The target is a plasmid stabilization protein from Burkholderiales.

Target sequence: MSGNFKVRYTDEARNDLIELFDFLLQEAETIEDFDHAQDAIDTLRDEVEHRLGRAPFLYRKSSAGSVFQRELIIPLRGRGYVALYEIENAGTVTVLALRHQREDDYH

Starting binder sequence: SEEEIKELLKFIEEKIEENPSLNKKQKKFLKKVAKKYVKISPGEDEGDIKEELAPLLSRLIFIFELLDKNQ

All structures here are computed models, so every effect on binding is a prediction rather than a measurement.

## Candidate 1: Ile63Arg

Ile63Arg, in binder helix 3, is expected to reduce affinity relative to the starting design, the initial reference. Isoleucine rests against target Asp42 and Arg45. Arginine might pair with the first but repel the second; the mutant cannot be placed reliably, so the cause remains open.

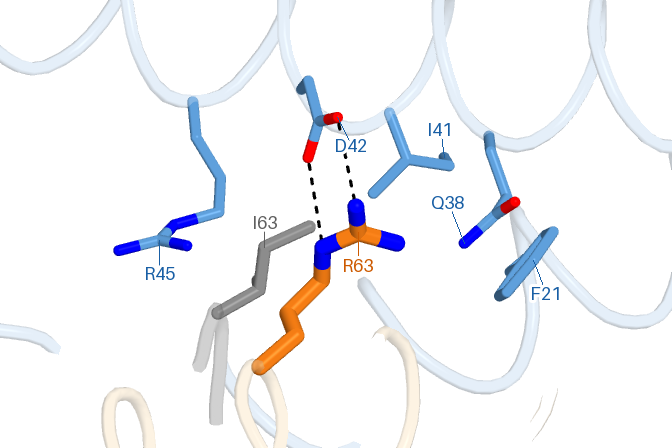
Ile63Arg near target Ile41, Asp42 and Arg45, with the old side chain gray, the new one orange and target residues blue. The close-ups each come from a single predicted structure, whose polar contacts are dashed; the text counts only contacts that most of the models share.

## Candidate 2: Leu66Gln

Leu66Gln is expected to leave affinity about the same. Both side chains only graze target Arg45, suggesting that this helix 3 position is too peripheral for added polarity to matter.

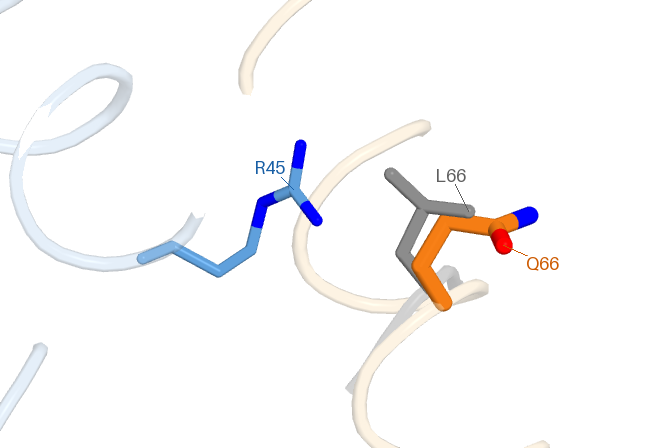
Leu66Gln beside target Arg45.

## Candidate 3: Leu67Ala

Little change in affinity is expected from Leu67Ala, also in helix 3. Leucine meets target Tyr9, Arg14 and Arg45, whereas alanine reaches only Tyr9. The contacts with the flexible arginines apparently contribute little.

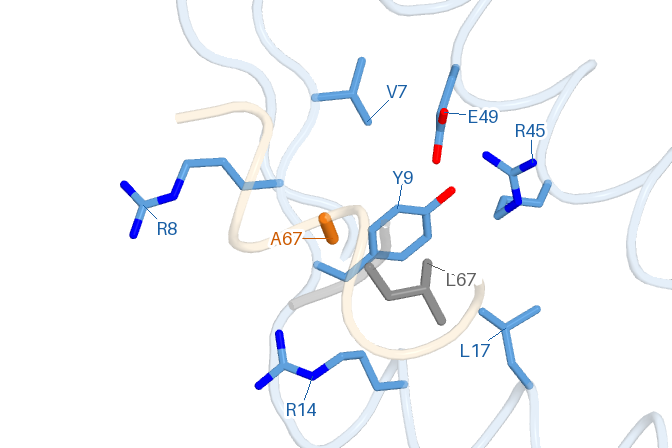
Leu67Ala near target Tyr9, Arg14 and Arg45.

## Candidate 4: Leu56Lys

Leu56Lys is expected to enhance affinity greatly. This helix 3 residue keeps its contact with target Phe34 and its backbone hydrogen bond to target Gln38, while gaining packing against Gln38 and a salt bridge to target Asp35. Binder Lys36 loses contact with Phe34. Lysine probably suits position 56 because its hydrocarbon stem stands in for leucine while its charged tip reaches the acid. This candidate becomes the reference.

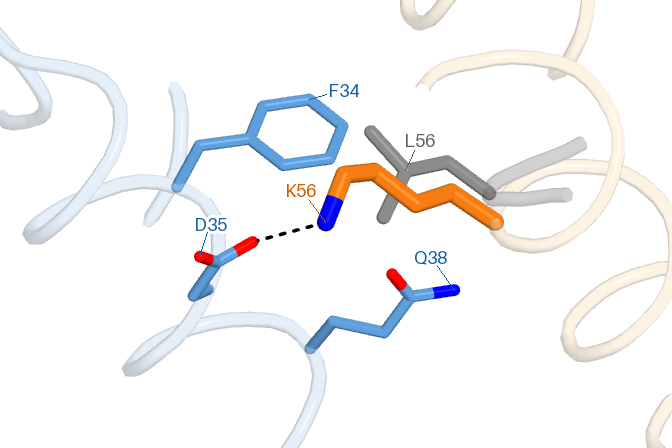
Leu56Lys with target Phe34, Asp35 and Gln38.

## Candidate 5: Phe29Gly, Ser41Leu, Leu66Asp, Asn70Thr

Together, Phe29Gly, Ser41Leu, Leu66Asp and Asn70Thr are expected to reduce affinity. Glycine strips helix 2 of a ring covering target Ile18, Phe21 and Asp22, and Thr70 in the binder's tail loses a backbone hydrogen bond with target Tyr9. Binder Leu41 stays peripheral, while the Asp66 backbone gains a hydrogen bond to target Arg45. The losses plausibly outweigh the gains, but no single mutation can be blamed.

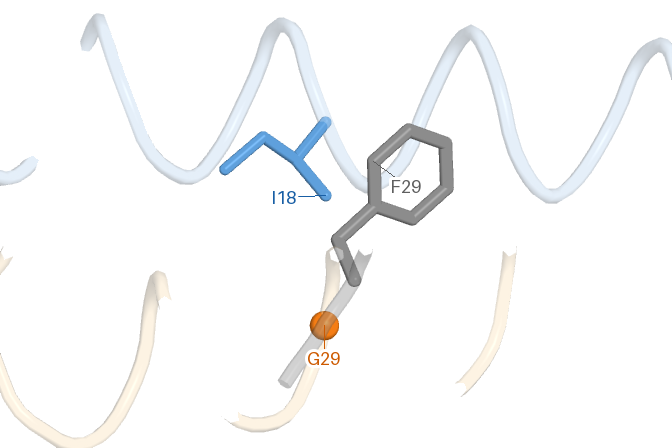
Phe29Gly near target Ile18, with the old binder superimposed on the new pose.

## Candidate 6: Phe64Val

Phe64Val is expected to reduce affinity sharply. Phenylalanine extends from helix 3 to target Ile18, whereas valine makes no lasting target contact. Hydrophobicity alone seems insufficient without the reach to span that gap.

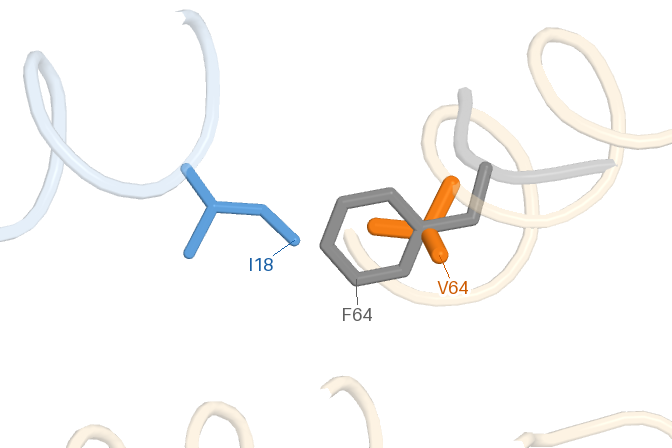
Phe64Val opposite target Ile18.

## Candidate 7: Glu13Ile, Ser41Leu, Phe64Trp, Asn70Ser

A large reduction in affinity is expected from combining Glu13Ile, Ser41Leu, Phe64Trp and Asn70Ser. In the reference, Glu13 in helix 1 lies off the interface and Ser41 at its edge, while Phe64 and Asn70 engage target Ile18 and Tyr9, respectively. Tryptophan may be too bulky, but the mutations are not separated and no dependable complex emerges.

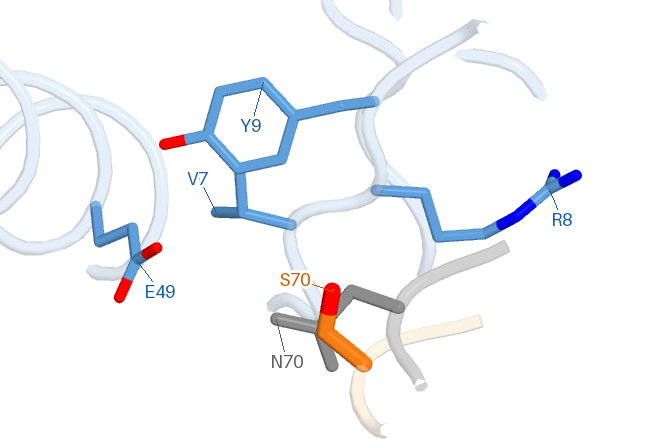
Asn70Ser near target Val7, Arg8, Tyr9 and Glu49.

## Candidate 8: Ile40Phe

Ile40Phe, in helix 2, is expected to reduce affinity substantially. Isoleucine fits against target Glu29, Thr30 and Phe34, where a loop joins a helix. Phenylalanine retains only Glu29, and nearby binder Lys36 loses its hold on target Ala28. The larger, flat ring probably fits this corner poorly.

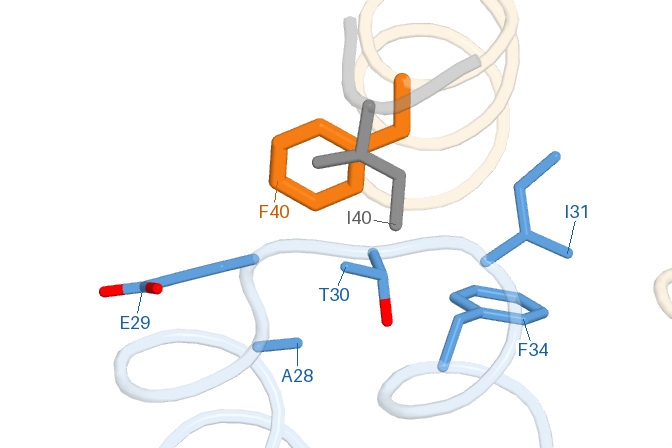
Ile40Phe with target Ala28, Glu29, Thr30 and Phe34.

## Candidate 9: Phe29Asn

With Phe29Asn, affinity is expected to be greatly reduced. Asparagine keeps contact with target Ile18 and hydrogen bonds to target Asn15 and Glu19, but gives up target Phe21 and Asp22. The binder shifts, and its Lys36 loses hydrogen bonds to the target backbone. The new polar bonds seem a poor exchange for a ring covering nonpolar surface.

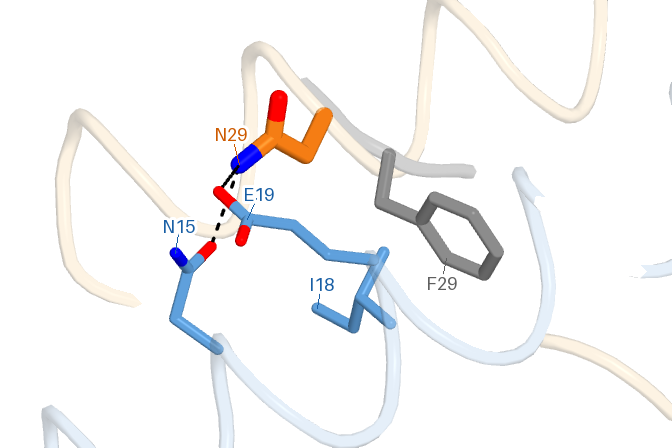
Phe29Asn near target Asn15, Ile18 and Glu19, with the old binder overlaid on the new pose.

## Candidate 10: Val33Ala

Val33Ala is expected to enhance affinity. The smaller helix 2 residue releases target Leu25 but keeps target Phe34. Meanwhile, binder Lys25, Ile40 and Leu60 gain contacts with target Ile18, Ile31 and Gln38, respectively, suggesting that less bulk lets the helices settle more snugly. This candidate, which retains Lys56, is the new reference.

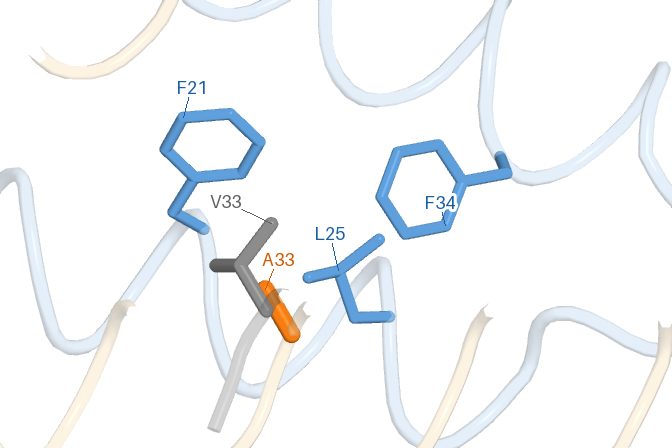
Val33Ala among target Phe21, Leu25 and Phe34.

## Candidate 11: Tyr37Val

Affinity is expected to hold steady with Tyr37Val in helix 2. Valine keeps target Phe34 but loses target Ile31, which binder Lys56 now touches, perhaps in compensation. The mutation is not retained here.

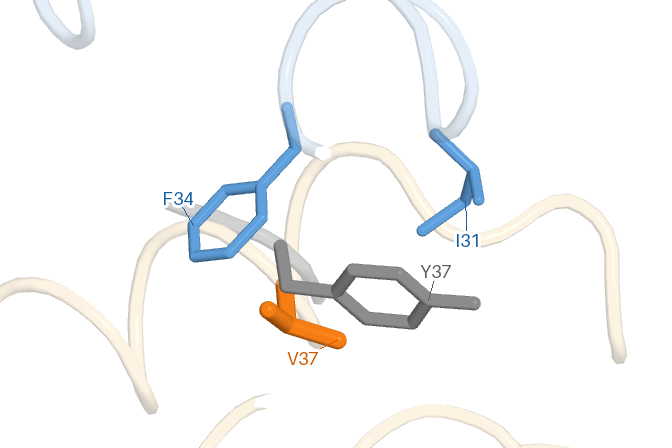
Tyr37Val beside target Ile31 and Phe34.

## Candidate 12: Tyr37Ile

Tyr37Ile is likewise expected to preserve affinity. Contact with target Phe34 persists, and binder Glu52 and Lys56 take over at target Ile31. An aromatic ring appears dispensable at this position, and the reference stands.

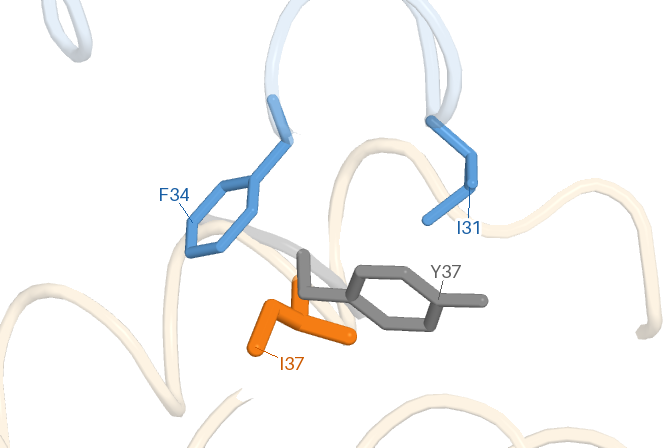
Tyr37Ile beside target Ile31 and Phe34.

## Candidate 13: Ser41Gly

Ser41Gly, in the loop after helix 2, is expected to reduce affinity. Either residue merely brushes target Ile31, so the contacts offer no explanation. Glycine may make the loop too flexible.

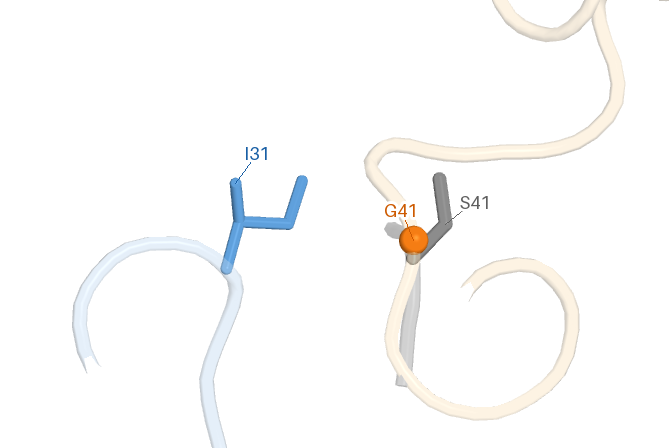
Ser41Gly near target Ile31.

## Candidate 14: Arg59Phe, Leu60Gln, Asp68Gln, Gln71Arg

Combining Arg59Phe, Leu60Gln, Asp68Gln and Gln71Arg is expected to reduce affinity severely. In the reference, Arg59 forms salt bridges with target Asp39 and Asp42, Leu60 meets target Phe21 and Gln38, Asp68 pairs with target Arg14, and Gln71 hydrogen bonds to target Asp11. Removing the positive charge from helix 3 opposite those paired aspartates is a plausible cause, but it is not isolated, and the mutant's placement is uncertain.

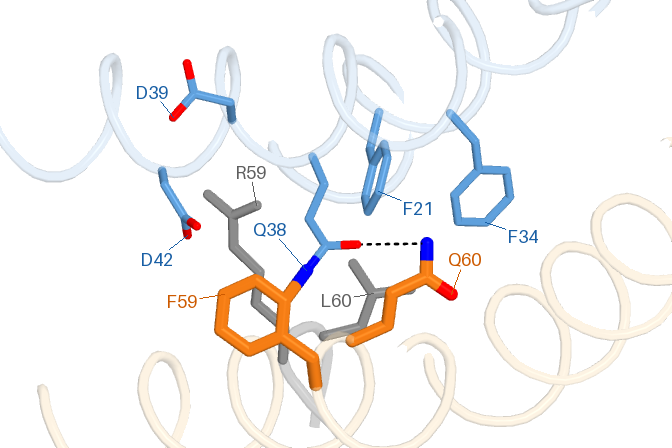
Arg59Phe and Leu60Gln near target Phe21, Gln38, Asp39 and Asp42.

## Candidate 15: Leu67Met

Leu67Met is expected to have little effect on affinity. Methionine keeps leucine's contacts with target Tyr9, Leu17 and Arg45 and adds target Arg14. As with alanine, the result suggests a tolerant position, and leucine stays.

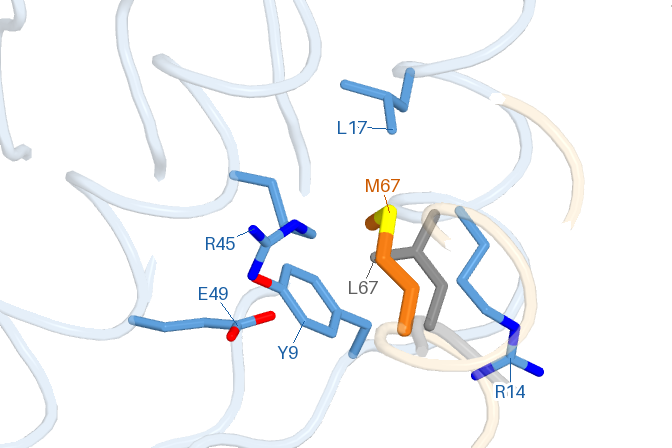
Leu67Met among target Tyr9, Arg14, Leu17 and Arg45.

## Candidate 16: Tyr37Val, Leu60Glu, Ile63Phe, Asp68Asn

Jointly, Tyr37Val, Leu60Glu, Ile63Phe and Asp68Asn are expected to enhance affinity. Binder Phe63 spreads across target Ile41, Asp42 and Arg45, where the reference isoleucine meets only Asp42. Binder Glu60 stays against target Phe21 and adds a hydrogen bond to target Gln38. Binder Val37 keeps target Phe34, while Asn68 gives up the salt bridge to target Arg14.

Since Tyr37Val alone is neutral, the broader ring and new hydrogen bond are plausible contributors, though their shares are unknown. All four mutations enter the reference.

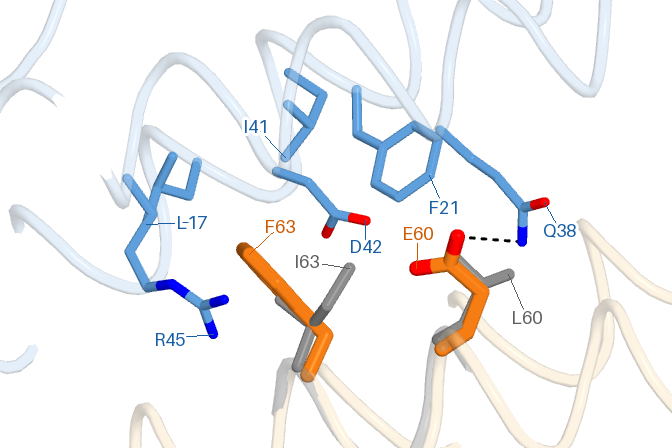
Ile63Phe and Leu60Glu with target Phe21, Gln38, Ile41, Asp42 and Arg45.

## Candidate 17: Lys25Arg, Phe29Trp, Phe63Leu, Gln71Glu

The set Lys25Arg, Phe29Trp, Phe63Leu and Gln71Glu is expected to reduce affinity greatly. It replaces both the binder ring over target Ile18 and Phe21 and the one over target Ile41, along with residues touching target Asn15 and Arg14. Crowding at position 29 and lost coverage at 63 are possible, but there is no trustworthy complex to inspect.

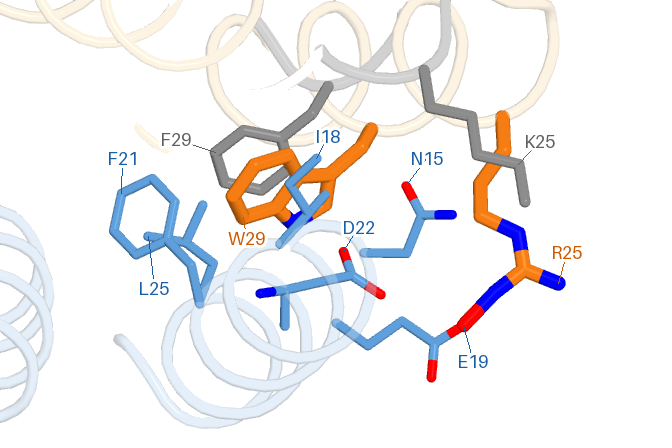
Phe29Trp and Lys25Arg near target Asn15, Ile18, Phe21 and Leu25.

## Candidate 18: Asn68Tyr

Reduced affinity is expected from Asn68Tyr, near the end of helix 3. Tyrosine lies against target Arg14, which asparagine hardly reaches. However, binder Asn70 loses its packing and backbone hydrogen bond with target Tyr9, and binder Phe63 loses target Asp42. These losses may outweigh the gains, which include a salt bridge from binder Lys25 to target Glu19.

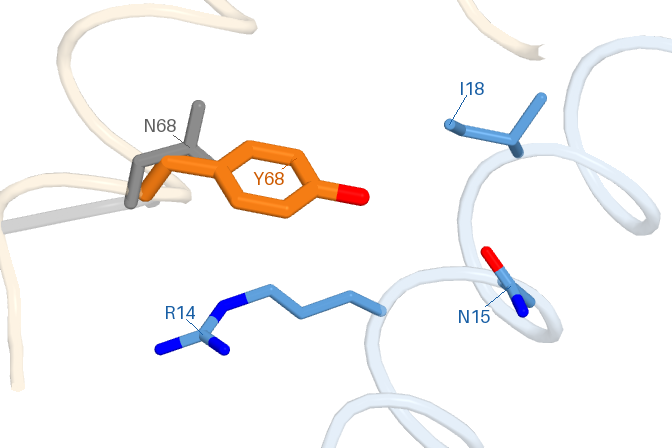
Asn68Tyr near target Arg14, Asn15 and Ile18.

## What the predictions favor

Candidate 16 is the best design overall. Its mutations from the start, Val33Ala, Tyr37Val, Leu56Lys, Leu60Glu, Ile63Phe and Asp68Asn, are together expected to enhance affinity greatly.

Final binder sequence: SEEEIKELLKFIEEKIEENPSLNKKQKKFLKKAAKKVVKISPGEDEGDIKEELAPKLSREIFFFELLNKNQ

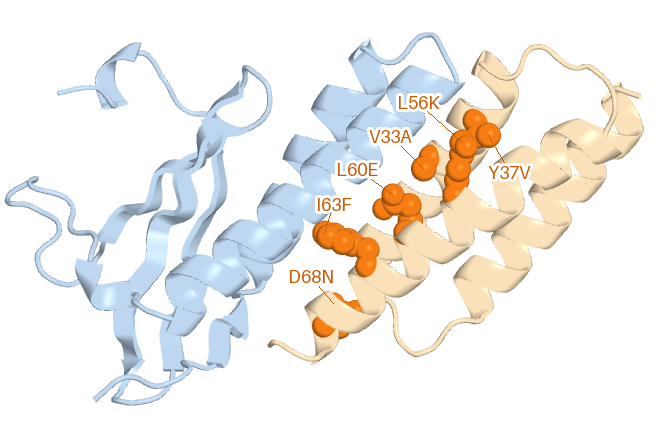
The final complex, with the target pale blue, the binder pale orange and side chains that differ from the start as orange spheres.

The predictions favor covering the target's nonpolar surface with side chains of closely matched size. Binder Phe29 covers target Ile18 and Phe21, with binder Phe64 also reaching Ile18. Around target Phe34, the binder does best with a small alanine at 33 and isoleucine at 40, while its Lys36 bonds to the target backbone.

The target's acidic stretch favors long, positive side chains: binder Lys56 for Asp35 and, less certainly, binder Arg59 for Asp39 and Asp42. Binder Glu60 and Phe63, facing target Gln38 and Ile41, are supported only as part of a combination.

Binder positions 37, 66 and 67 tolerate the single mutations tried. The predictions argue against small or polar residues at 29, valine at 64, phenylalanine at 40, glycine at 41, arginine at 63 and tyrosine at 68. Tryptophan at 29 or 64 is also suspect, although it appears only alongside other mutations.